Student: The target is single-stranded DNA-binding protein from Actinomycetota: MAATKNAVKKSEQLEEEVDYSLNDLLLRGRVSAPATTKELPSGDKVVEFRLIVTRAEREGVDTLDIAAWSAKIRKVALTLEGDEWIEVSGSIHRRFWQSPTGVASRWQIEAAEIVRL

The starting antibody Fv is: VH: DVQLQESGPSLVKPSQTLSLTCSVTGDSEKIKVWSWIRKFPGNRLEYMGYVYESGRARYNPSLKSRISITRDTSKNQYYLDLNSVTTEDTATYYCANRNGDYWGQGTLVTVSA VL: DIVLTQSPATLSVTPGNSVSLSCRASQSVRQFLHWYQQKSHESPRLLIKYANKLESGIPSRFSGSGSGTDFTLSINSVETEDFGMYFCQQDFGLSYTFGGGTKLEIK

Tutor: Every structure and outcome here comes from computational prediction, and none from an assay.

Student: Numbering sequentially along the binder's heavy (HC) and light (LC) chains, what does HC S54A with LC D91G do?

Tutor: The pair is predicted to be beneficial and becomes the incumbent, the design that we build on. HC Ala54 gives up serine's side-chain hydrogen bond to target Glu113, and LC Gly91 gives up a salt bridge to target Arg28, but both keep their backbone hydrogen bonds. HC Gly55 and HC Arg56 gain backbone bonds to Glu113, and HC Glu53 settles against target Lys72. The HC loop may now fit the target strand better, though neither substitution can be credited alone.

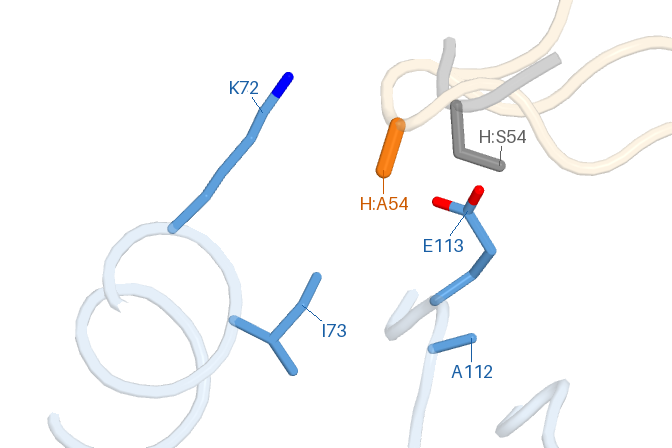
HC S54A near target Lys72 and Glu113, with the old side chain gray, the new one orange and target residues blue. Throughout, dashed lines are the polar contacts of just the one model drawn; only those that persist from model to model count as bonds in the text.

Student: What about HC K32Q with LC F32W?

Tutor: This step is expected to enhance affinity, and both are kept. HC Lys32 has no stable contact, whereas glutamine rests against target Val115 and hydrogen-bonds to the backbone of target Arg116. LC Trp32 retains phenylalanine's contact with target Arg28, and its larger ring also reaches target Leu117. Either gain could contribute.

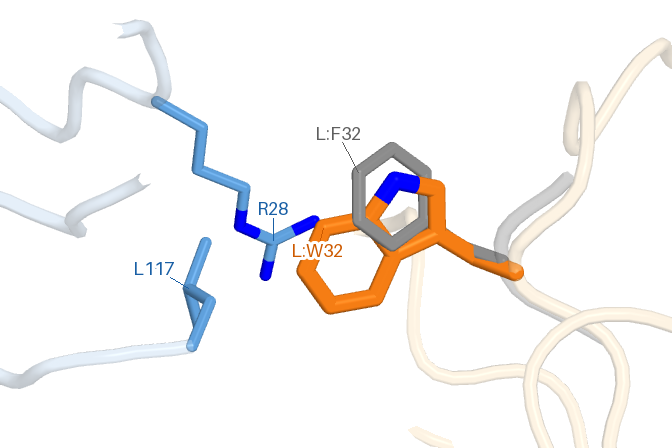
LC F32W beside target Arg28 and Leu117.

Student: And HC R56T on its own?

Tutor: It is predicted to strengthen binding and joins the incumbent. Arginine reaches across to form a salt bridge with target Asp24 and hydrogen bonds with target Ser89 and Gly90. Threonine drops these, keeps the backbone bond and packing at target Glu113, and adds a side-chain hydrogen bond there. HC Tyr52 also gains packing against target Glu87. A short polar residue seems to suit this spot better than a long, flexible one.

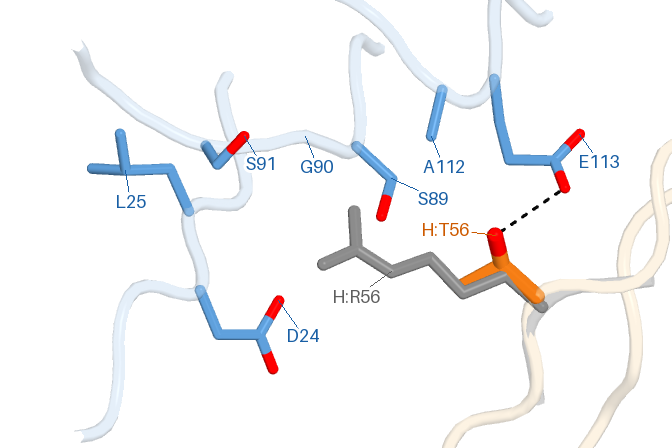
HC R56T among target Asp24, Ser89, Gly90 and Glu113.

Student: How does HC A54V with LC F92Y fare?

Tutor: It is predicted to impair binding severely, so the incumbent stays. HC Val54 adds packing against target Glu113, but LC Tyr92 loses that position's backbone bond to target Arg28. Hydrogen bonds from HC Gln32 to target Arg116 and from HC Glu53 to target Lys72 also disappear. Branched valine may displace its loop, although this step cannot separate the two substitutions.

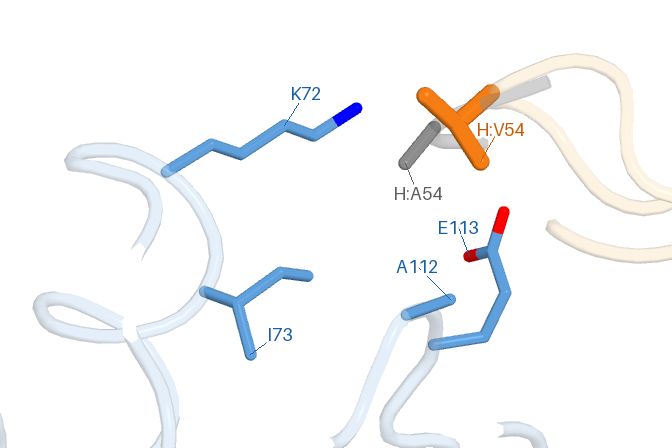
HC A54V near target Lys72, Ile73 and Glu113.

Student: What happens with HC Y52L?

Tutor: Affinity is expected to fall sharply, and the substitution is discarded. HC Tyr52 hydrogen-bonds to target Glu87 and lies against target Glu87, Ser89, Glu113 and Val115. With leucine, the binder cannot be placed reliably on the target. This partly polar, partly greasy surface probably needs the broad ring, its hydroxyl or both, and leucine offers neither.

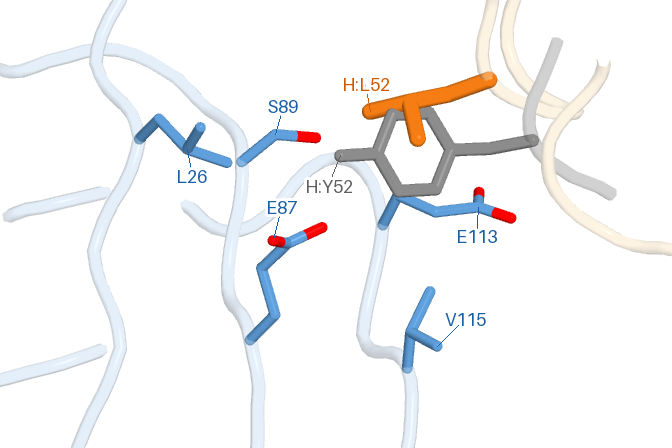
HC Y52L with target Glu87, Ser89, Glu113 and Val115.

Student: What do the predictions say about HC A54G/R58L?

Tutor: The pair is predicted to weaken binding and is not kept. HC Gly54 preserves the backbone bond to target Glu113. HC Arg58, however, supplies a salt bridge to target Asp24 and hydrogen bonds to target Ser89 and the Leu25 backbone, while leucine only grazes target Leu26. Losing that polar network is a plausible cause, and glycine's flexibility may add to it.

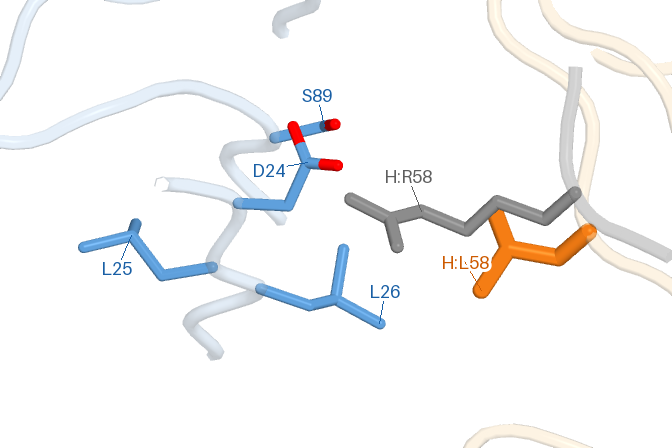
HC R58L beside target Asp24, Leu25, Leu26 and Ser89.

Student: And HC Q32I/Y52N?

Tutor: That is predicted to be strongly deleterious, leaving the incumbent in place. No dependable complex emerges, so we can only reason from the old contacts. Isoleucine cannot make glutamine's side-chain hydrogen bond to target Arg116, and asparagine, though polar, is probably too small to cover tyrosine's patch.

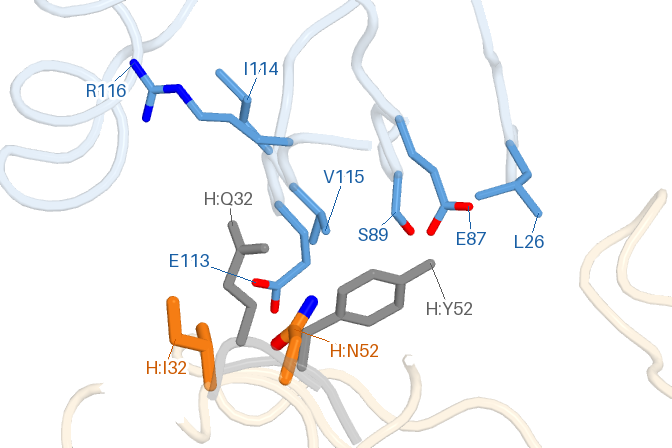
HC Q32I/Y52N laid onto the earlier design's pose, near target Glu87, Val115 and Arg116.

Student: Suppose we combine HC V33L/Y52K with LC Y96D?

Tutor: The combination is expected to reduce affinity greatly and is dropped. Again the binding arrangement is uncertain. The changes remove the HC Tyr52 ring, enlarge a residue that touches target Val115, and replace the LC tyrosine that hydrogen-bonds to target Arg28. Lysine and aspartate might look complementary to Glu87 and Arg28, but charge matching apparently does not compensate.

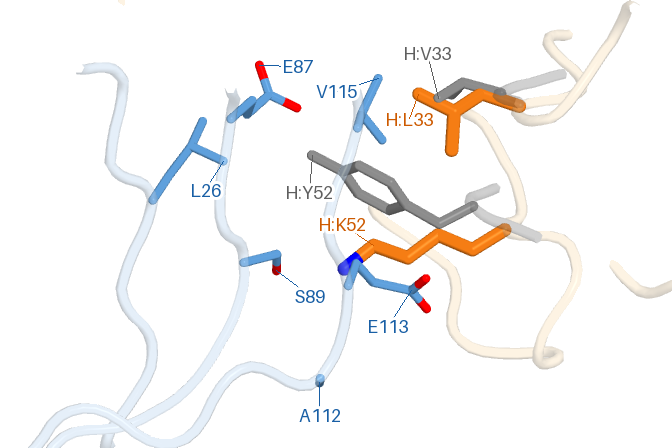
HC V33L/Y52K overlaid on the earlier design's pose, with target Glu87, Glu113 and Val115.

Student: What of HC Y52N/A54R with LC W32L?

Tutor: Binding is predicted to be much weaker, so the incumbent holds. There is no trustworthy pose to inspect. The variant removes both HC Tyr52 and the LC tryptophan spanning target Arg28 and Leu117, and adds bulk where the HC backbone meets target Glu113. The result fits the other tyrosine replacements, but all three changes could contribute.

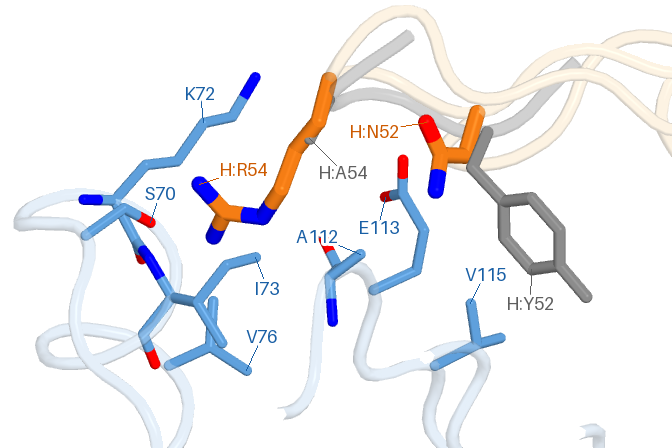
HC Y52N/A54R placed on the earlier design's pose, near target Lys72, Glu113 and Val115.

Student: How about HC N99D with LC F92Y/L94S?

Tutor: This step is predicted to improve binding, and all three carry forward. The contacts do not explain why. HC position 99 has no lasting contact before or after, and LC Ser94 loses most of leucine's packing against target Leu26. LC Tyr92 keeps the backbone bond to target Arg28 this time. Its tolerance here suggests that HC A54V is the likelier problem in their earlier pairing.

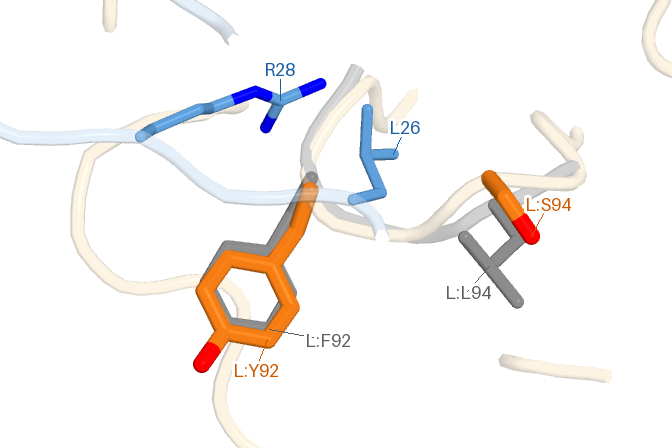
LC F92Y/L94S beside target Leu26 and Arg28.

Student: Does HC E29S change anything?

Tutor: It is predicted to be neutral, and the incumbent keeps glutamate. Neither side chain engages the target consistently, which may be why removing the charge matters so little.

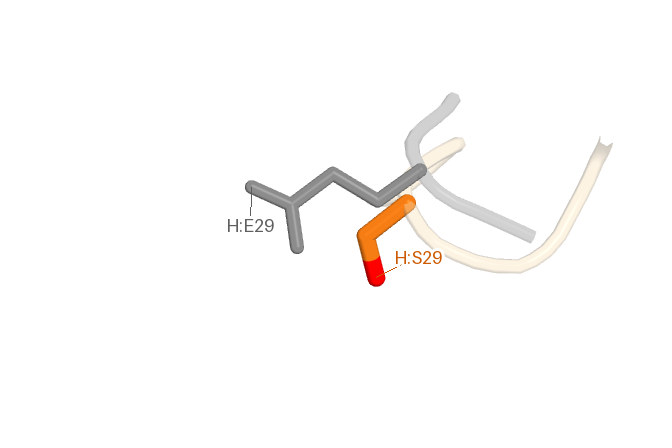
HC E29S, with no target residue close enough to draw.

Student: What follows from HC Q32D with LC W32K?

Tutor: A large loss of affinity is expected, and neither is adopted. HC Asp32 only brushes target Val115 and lacks the bond to the target Arg116 backbone. LC Lys32 makes none of tryptophan's contacts with target Arg28 and Leu117. Aspartate may be too short, while lysine replaces a flat packing surface with a positive charge that Arg28 could repel.

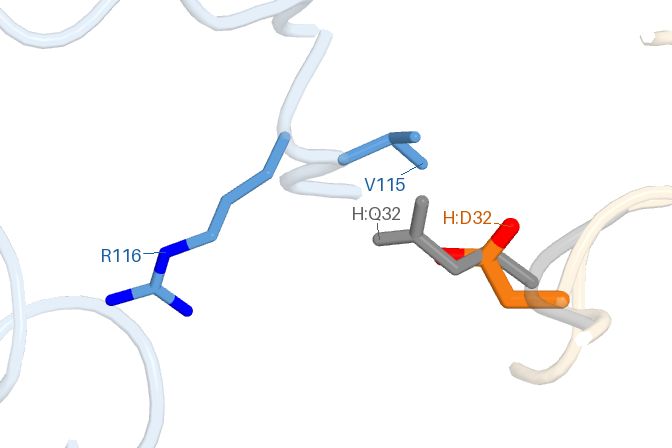
HC Q32D next to target Val115 and Arg116.

Student: And HC R58N with LC G93V/Y96K?

Tutor: These are predicted to be deleterious, so they are set aside. HC Asn58 loses arginine's whole network around target Asp24 and Ser89. LC Lys96 trades a hydrogen bond to target Arg28 for a like charge beside it, and LC Val93 makes only a glancing contact with target Leu26. Lost reach and repulsion are both plausible costs.

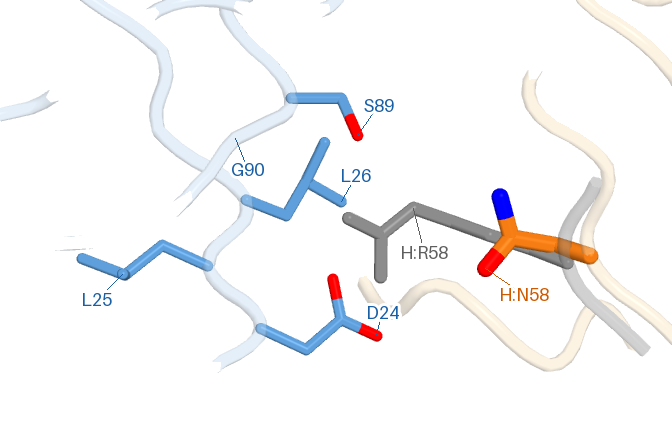
HC R58N with target Asp24, Leu25, Leu26 and Ser89.

Student: What does HC A54S/T56R/R58Y do?

Tutor: It is predicted to weaken binding markedly, and the incumbent stands. Locally it looks reasonable: HC Ser54 hydrogen-bonds to target Glu113, HC Arg56 regains its salt bridge with target Asp24, and HC Tyr58 hydrogen-bonds to target Asp24 and Ser89. But HC position 56 lets go of Glu113, HC Gln32 loses its bond to target Arg116, and HC Val33 comes off target Val115. The new polar contacts seem a poor exchange for the grip along that strand.

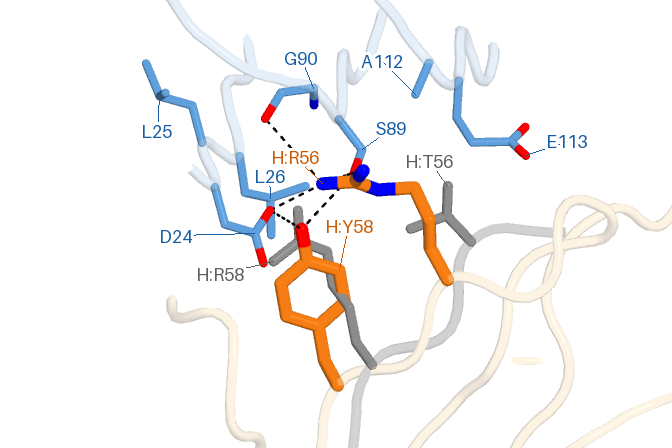
HC T56R/R58Y among target Asp24, Ser89, Gly90 and Glu113.

Student: How does HC E53W/D101E with LC Y96I turn out?

Tutor: It is expected to enhance affinity and becomes the incumbent. Where HC Glu53 touches only target Lys72, tryptophan lies against Lys72, Ile73 and Val76 of the target's helix and hydrogen-bonds to the backbone of target Ile114. HC position 101 makes no persistent contact either way, and LC Ile96 gives up the hydrogen bond to target Arg28. Covering the helix's nonpolar surface is the likeliest gain, though tryptophan is not tested alone.

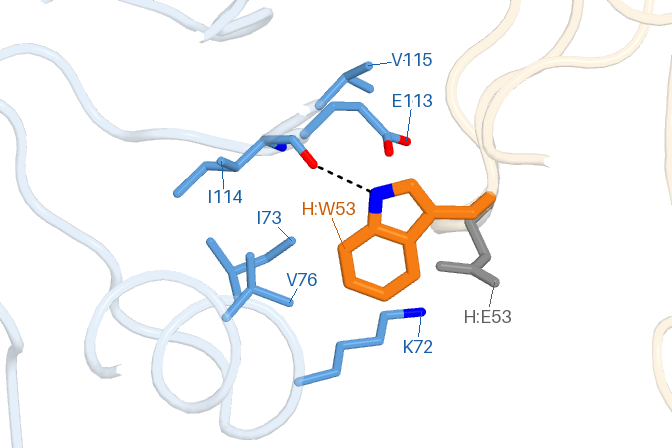
HC E53W with target Lys72, Ile73, Val76 and Ile114.

Student: And HC T56I?

Tutor: That is predicted to impair binding, so threonine stays. Isoleucine is similarly branched and keeps both the backbone bond and the packing at target Glu113, but it has no hydroxyl for the side-chain hydrogen bond. This suggests that threonine's polarity matters, beyond its shape.

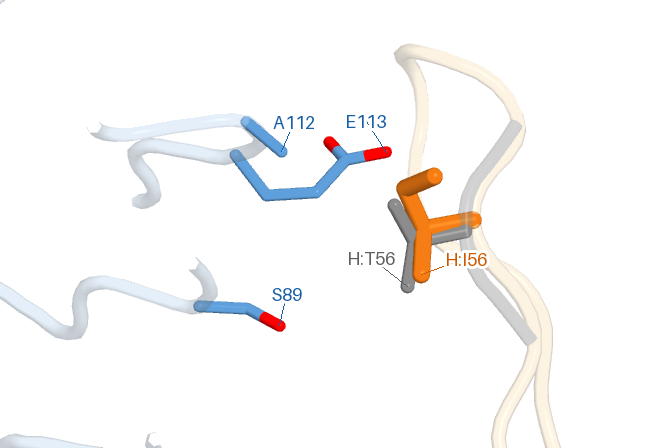
HC T56I near target Ser89, Ala112 and Glu113.

Student: What about HC A54D/R98L?

Tutor: The pair is predicted to be highly deleterious and is rejected. No reliable complex is modelled. HC Ala54 makes backbone bonds to target Lys72 and Glu113, so aspartate there could crowd the site or repel the glutamate. Leucine removes the like charge that HC Arg98 holds near target Arg28, but also its salt bridge with target Glu87. Either substitution could be responsible.

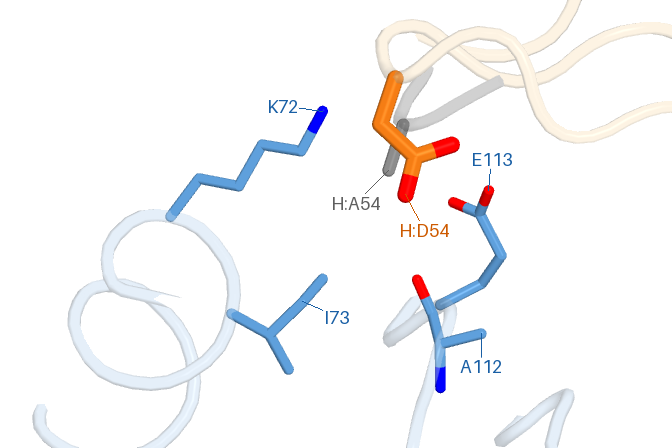
HC A54D laid onto the earlier design's pose, near target Lys72 and Glu113.

Student: Which design is best overall?

Tutor: The one carrying HC K32Q/E53W/S54A/R56T/N99D/D101E and LC F32W/D91G/F92Y/L94S/Y96I. It is predicted to bind far better than the start, with a confidently modelled interface. Its sequence is: VH: DVQLQESGPSLVKPSQTLSLTCSVTGDSEKIQVWSWIRKFPGNRLEYMGYVYWAGTARYNPSLKSRISITRDTSKNQYYLDLNSVTTEDTATYYCANRDGEYWGQGTLVTVSA VL: DIVLTQSPATLSVTPGNSVSLSCRASQSVRQWLHWYQQKSHESPRLLIKYANKLESGIPSRFSGSGSGTDFTLSINSVETEDFGMYFCQQGYGSSITFGGGTKLEIK

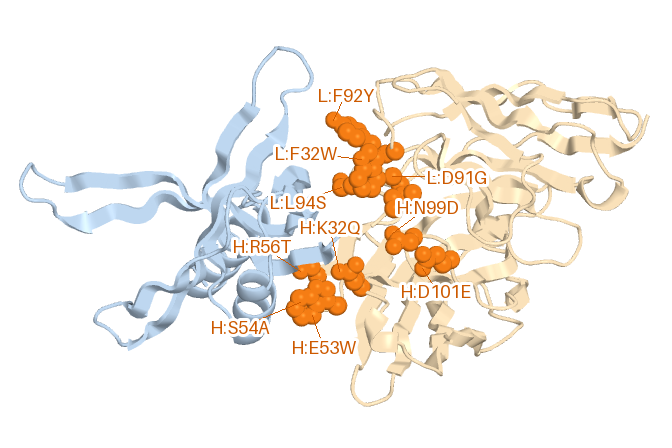
The whole final complex, with the target pale blue, the binder pale orange and side chains that differ from the start as orange spheres.

Student: So what does this target want from a binder?

Tutor: The predictions favor a close fit along the target strand from Glu113 to Arg116. HC positions 54 to 56 bond to it through their backbones, with small alanine at 54 and hydroxyl-bearing threonine at 56, while HC Tyr52 covers the surface from target Glu87 to Val115. Single substitutions support that tyrosine and threonine most directly.

The other preferences come from combined changes. They point to a large aromatic at HC 53 against the helix, glutamine at HC 32 to reach the target backbone, and arginines at HC 58 and HC 98 for target Asp24 and Glu87. Around target Arg28, they favor tryptophan at LC 32 and backbone bonds from LC 91 and LC 92, with no salt bridge required.

The predictions argue against replacing HC Tyr52, putting bulk or charge at HC 54, giving up HC Arg58, or placing lysine beside target Arg28. They also discourage adding polar contacts at the expense of the fit along the strand.